Nanobody variants against the IsdC NEAT domain

The target is the NEAT domain of iron-regulated surface determinant protein C (IsdC) from Staphylococcus aureus.

Target sequence: ADSGTLNYEVYKYNTNDTSIANDYFNKPAKYIKKNGKLYVQITVNHSHWITGMSIEGHKENIISKNTAKDERTSEFEVSKLNGKIDGKIDVYIDEKVNGKPFKYDHHYNITYKFNGPTDVAG

Starting nanobody, numbered sequentially like the target: QVQLQESGGGLVQPGGSLRLSCAASGFTFSSYIMSWVRQAPGEGREWVSSIFDDGREAYYADSVKGRFTIARDNVKNTLYLLMDSLKSDDTAVYYCARMKSLAYFDSWGQGTQVTVSS

Folding the sequences together gives this model.
Amino acid sequence: ADSGTLNYEVYKYNTNDTSIANDYFNKPAKYIKKNGKLYVQITVNHSHWITGMSIEGHKENIISKNTAKDERTSEFEVSKLNGKIDGKIDVYIDEKVNGKPFKYDHHYNITYKFNGPTDVAG
Amino acid sequence: QVQLQESGGGLVQPGGSLRLSCAASGFTFSSYIMSWVRQAPGEGREWVSSIFDDGREAYYADSVKGRFTIARDNVKNTLYLLMDSLKSDDTAVYYCARMKSLAYFDSWGQGTQVTVSS
């Protein structure tokens, strides 16, 4: 199939252990094969805190937002739909959290573990 | 019961150094990302640094990069912050905090005061 759902988890960089960032990634993702290339479409929650994402050095291409849920969906070109691919996530907070002012500015290295169909190649 | 106890704060002149410690008990320390968060007088809390559970990755706020070093000892269940080249802007209460999820901290120590003054 040229599109479908894509199971995945977000691991700590270069490990098989779940990243603390994983909770920000809604599951499952979607995949699309188009023009001979593979793409994944990933939805994150807490969208206004997440100021950037990349997979395999490709910056996100934001394709939709749901402001009411504070979510966005971004598309990324990827080399494969099965296995580990490294990425980055940027988090910036300068607002009240639990009623108290809080500043947070962190750039995480992460590893995506995709479990897609083996019969789809890029 | 989770307990976090900071120590090592004090009064230091600009350009000086301090080493903060945080003794942890009541949880599996080696399973958690640990962080330092500071609060200057009249300000909100500001994240300073985090270190991953195995100690192999550490991250720093831009304001402290190159001057502060976070470390952990998973045998002694202790978190450290080595602060060099201290400036007046570093004056704050420094808290040890356990990270539950990205940017959420579910346990805090009572803090240790660092004062940088001539």

All structures and mutation effects here come from computation, not from laboratory measurement.

Problem 1. With the starting nanobody as the parent, what does Ser50His/Phe52Glu in CDR2 do?

Solution. Predicted binding is essentially unchanged, so the parent stays. Its Ser50 grazes target His106, and its Phe52 lies against target Lys12 and Tyr108. The variant cannot be placed reliably, leaving its contacts unknown.

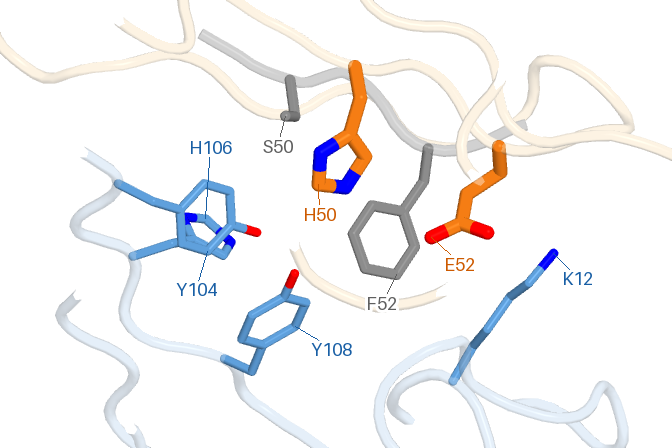
Ser50His/Phe52Glu, with old side chains gray, new ones orange, and target Lys12, Tyr104, His106 and Tyr108 blue. Each close-up shows one of several predicted models, with close polar atoms joined by dashes; some don't hold up in repeat predictions, and the text doesn't count them.

Problem 2. How does Met99Phe/Lys100Tyr in CDR3 fare?

Solution. It ranks lower. The parent's Met99 contacts target Ile20 and Tyr104, while its Lys100 only brushes Ile20. Aromatic rings may crowd this spot, but the variant's structure is uncertain and neither mutation is isolated.

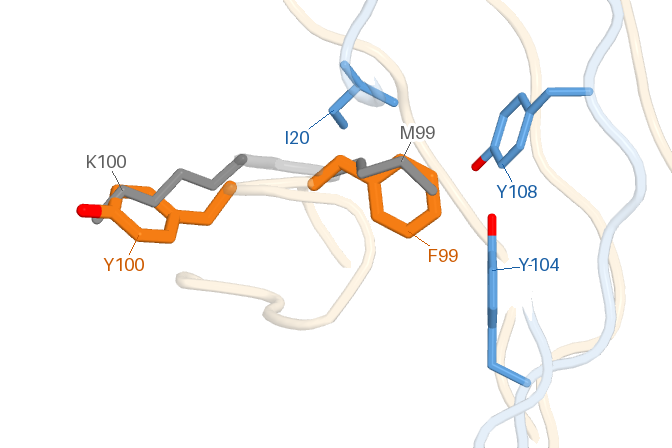
Met99Phe/Lys100Tyr with target Ile20, Tyr104 and Tyr108.

Problem 3. What follows from the CDR3 charge reversal Lys100Asp?

Solution. Predicted affinity is lower. The lysine's marginal contact with target Ile20 does not explain this, and the aspartate's position is unresolved.

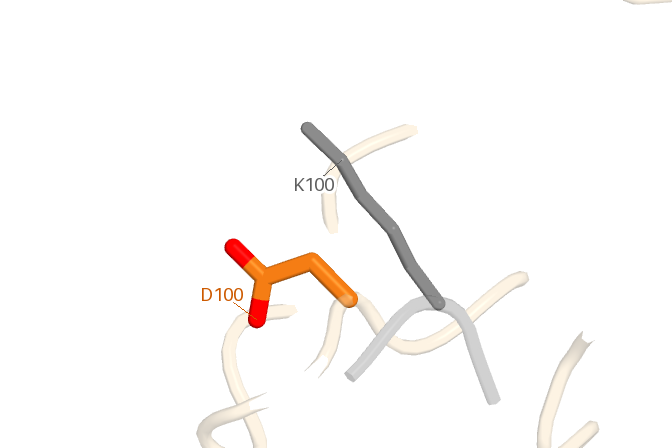
Lys100Asp, with no target residue near enough to draw.

Problem 4. How does Glu57Thr in CDR2 compare?

Solution. It is predicted to bind worse. Binder Glu57 rests against target Tyr13. A short, branched threonine may fit there less well, though no dependable structure confirms this.

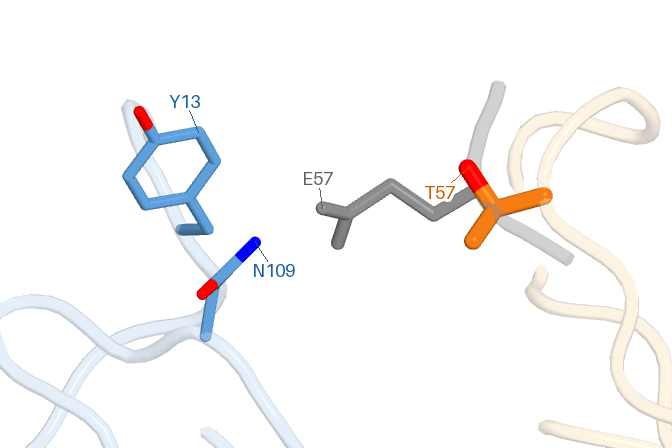
Glu57Thr with target Tyr13 and Asn109.

Problem 5. What is the effect of Glu57Asn/Lys100Ile?

Solution. The variant ranks about level and is not kept. Whether the contacts with target Tyr13 and Ile20 survive is unclear, but neither original side chain appears indispensable.

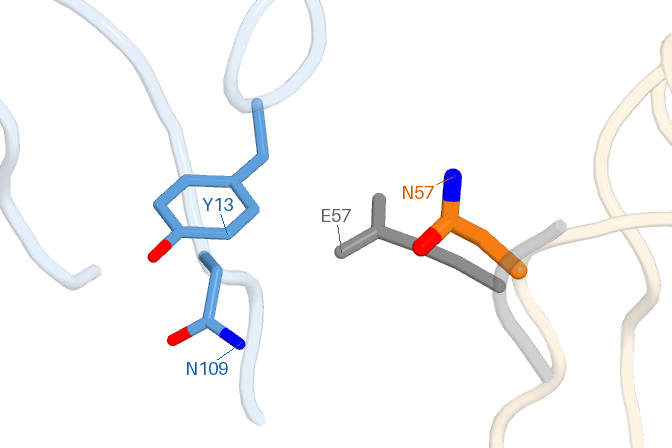
Glu57Asn with target Tyr13 and Asn109.

Problem 6. What about Ile33Val/Tyr104Val, in CDR1 and CDR3?

Solution. Predicted binding is about unchanged, and the parent stays. Binder Val33 touches target Ile20 as isoleucine does, while binder Val104 loses the tyrosine's contact with target Trp49. Possibly in compensation, binder Leu102 gains a backbone hydrogen bond with target Ile20 and contact with target Tyr104.

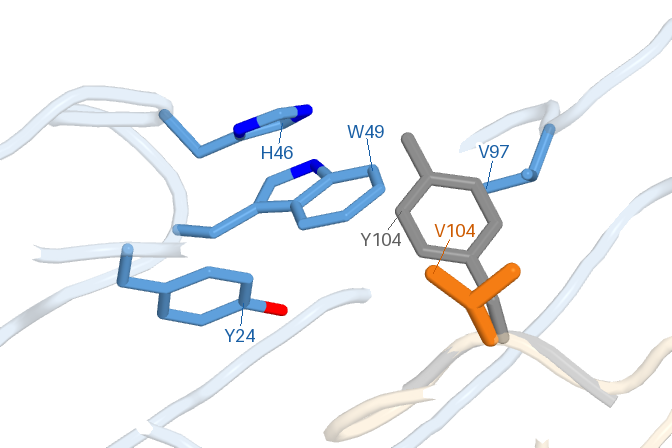
Tyr104Val with target Tyr24, His46, Trp49 and Val97.

Problem 7. How does the combination Phe52Glu/Tyr104Val fare?

Solution. Predicted binding is greatly improved, and this variant becomes the parent. Binder Glu52 still touches target Lys12 and hydrogen-bonds to target Tyr108, which phenylalanine's side chain cannot do. Binder Val104 makes no lasting contact, and binder Arg45 loses its packing against target Phe102. The hydrogen bond plausibly helps, but neither mutation earns sole credit, since each also appears in a neutral pair.

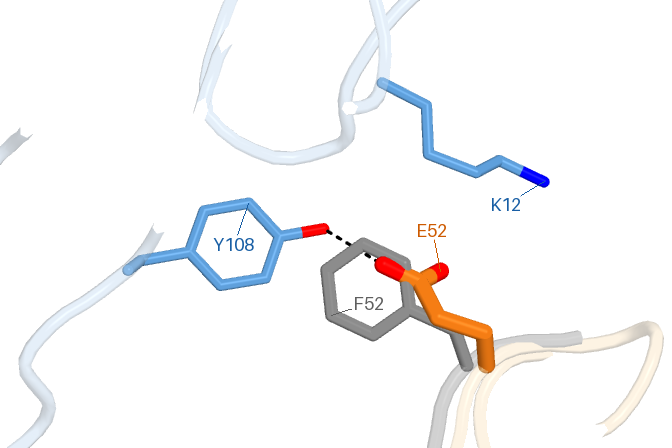
Phe52Glu with target Lys12 and Tyr108.

Problem 8. What does Leu102Val/Ala103Phe in CDR3 do?

Solution. It is computed to be strongly unfavorable. The parent's Leu102 nestles among target Ile20, Ala21, Tyr24, Val91, His106 and Tyr108, with backbone hydrogen bonds to Ile20 and Tyr24. Its Ala103 touches target Tyr104 and bonds to it through the backbone. Valine may underfill this largely hydrophobic pocket, or phenylalanine may crowd its edge, but the model is too uncertain to tell.

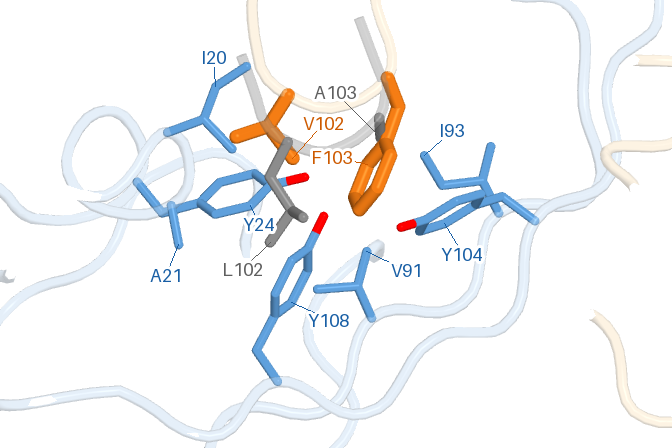
Leu102Val/Ala103Phe with target Ile20, Tyr24, Val91, Tyr104 and Tyr108.

Problem 9. How does Met99Val in CDR3 compare?

Solution. It ranks higher and is carried forward. Valine keeps the contact with target Ile20, while binder Glu57 and Tyr59 gain packing against target Tyr13 and Asn109, respectively. A compact hydrophobic residue here may let CDR2 settle closer.

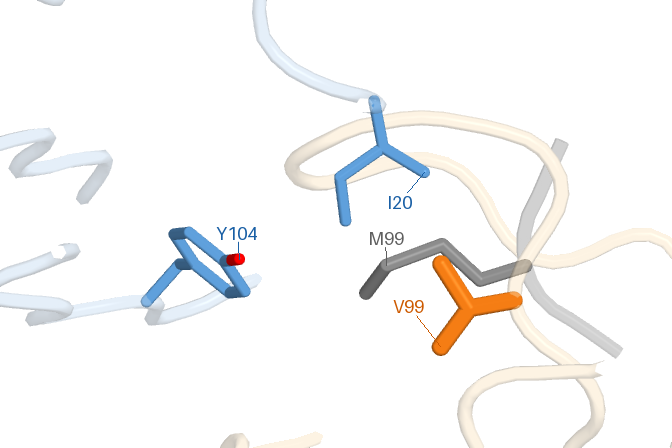
Met99Val with target Ile20 and Tyr104.

Problem 10. What follows from Tyr59Met/Leu102Trp, in CDR2 and CDR3?

Solution. Predicted binding is reduced. Binder Tyr59 lies along target His106 through Asn109, whereas methionine meets only target Tyr104. Tryptophan reaches further, to target Trp49, Ile50 and Ile93, but loses the backbone bond with Ile20. The nanobody shifts, and its Arg45 loses backbone bonds with target Pro101 and Lys103. These losses may outweigh the added packing, though neither mutation can be blamed alone.

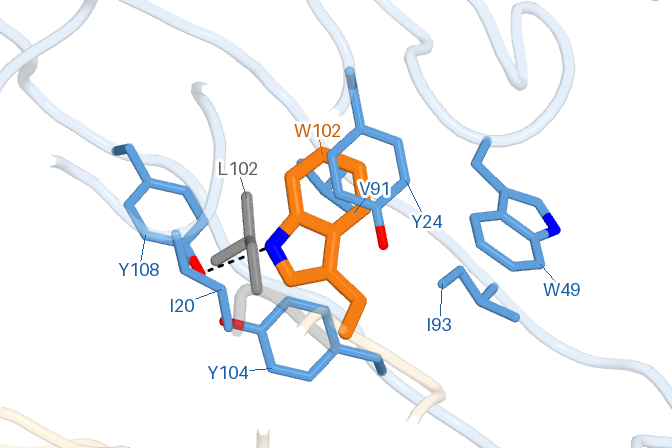
Leu102Trp with target Ile20, Tyr24, Trp49, Val91, Ile93 and Tyr108.

Problem 11. What does Ser50His do by itself?

Solution. Predicted affinity is higher, making this the new parent. Where serine scarcely reaches target His106, histidine lies against both His106 and Tyr108, probably filling space beside their rings. Its earlier neutral pairing with Phe52Glu suggests that the benefit depends on the surrounding sequence.

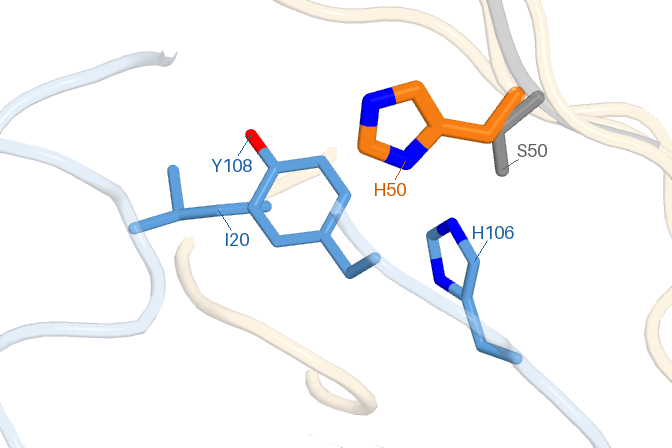
Ser50His with target Ile20, His106 and Tyr108.

Problem 12. How does Val99Phe fare?

Solution. It ranks far lower. Binder Val99 sits against target Ile20, and the variant has no trustworthy placement. A ring is probably too bulky here, consistent with both Met99Val and Met99Phe/Lys100Tyr.

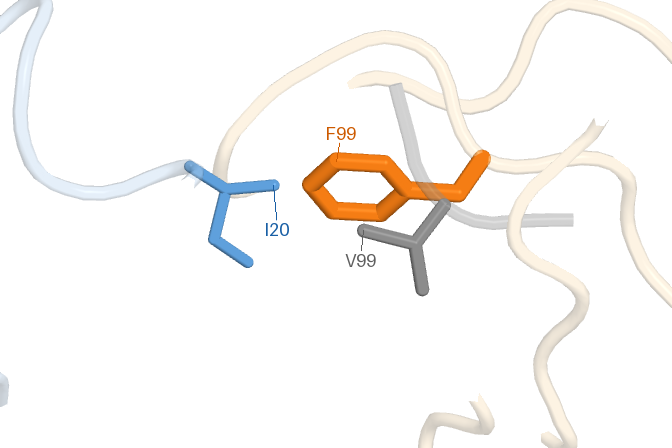
Val99Phe with target Ile20.

Problem 13. What is the effect of Ser101Tyr in CDR3?

Solution. Predicted binding is sharply reduced. Serine only skims target Ile20 and Asp23, while tyrosine contacts target Asp23, Tyr24 and His46, hydrogen-bonding to the last. However, binder His50 trades target His106 and Tyr108 for Ile20, binder Trp47 loses target Asp105, and binder Arg45 nears the like-charged target Lys100. The local gains seem to cost a better fit elsewhere.

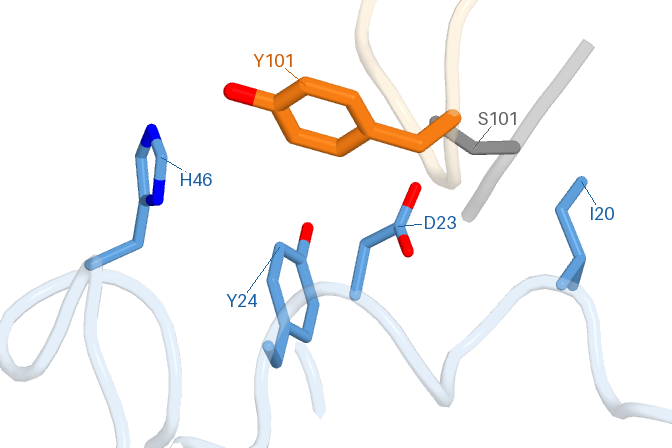
Ser101Tyr with target Ile20, Asp23, Tyr24 and His46.

Problem 14. How does Glu52Val in CDR2 compare?

Solution. It is predicted to bind much worse. The parent's Glu52 touches and hydrogen-bonds to target Tyr108. Although the variant's contacts are uncertain, valine's side chain cannot form that bond, which supports a role for a polar partner here.

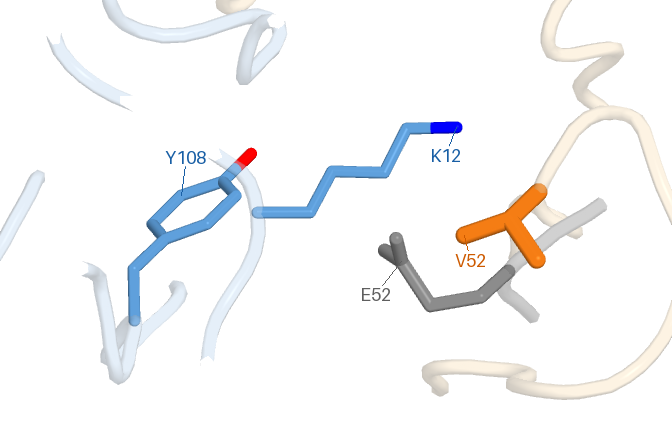
Glu52Val with target Lys12 and Tyr108.

The best design carries Ser50His/Phe52Glu/Met99Val/Tyr104Val. It ranks far higher than the start, and its interface is modelled with confidence.

Final sequence: QVQLQESGGGLVQPGGSLRLSCAASGFTFSSYIMSWVRQAPGEGREWVSHIEDDGREAYYADSVKGRFTIARDNVKNTLYLLMDSLKSDDTAVYYCARVKSLAVFDSWGQGTQVTVSS

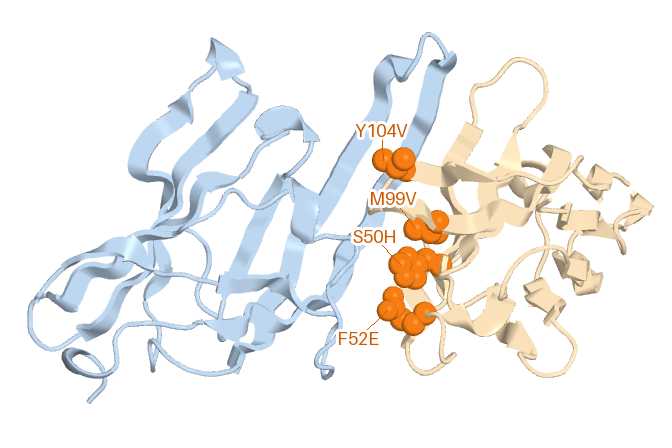
The final complex, with the target pale blue, the binder pale orange and the side chains that differ from the start as orange spheres.

Against this target, the predictions favor a binder whose framework Arg45 and Trp47 form backbone bonds with the target strand at Pro101 and Lys103. In CDR2, they favor a histidine ring at 50 against target His106 and Tyr108, and a hydrogen-bonding glutamate at 52. The best design also retains Tyr59 along that strand and a salt bridge from Asp53 to target Lys12. In CDR3, the preference is for a compact hydrophobic residue at 99 against target Ile20, and leucine at 102 in the pocket lined by target Tyr24 and Val91, flanked by small residues at 101 and 103. Binder position 104 needs no steady contact.

The predictions disfavor aromatic bulk at binder positions 99 and 101, valine at 52, threonine at 57 and aspartate at 100, along with changes that add local contacts at the expense of the backbone pairing or the CDR2 fit.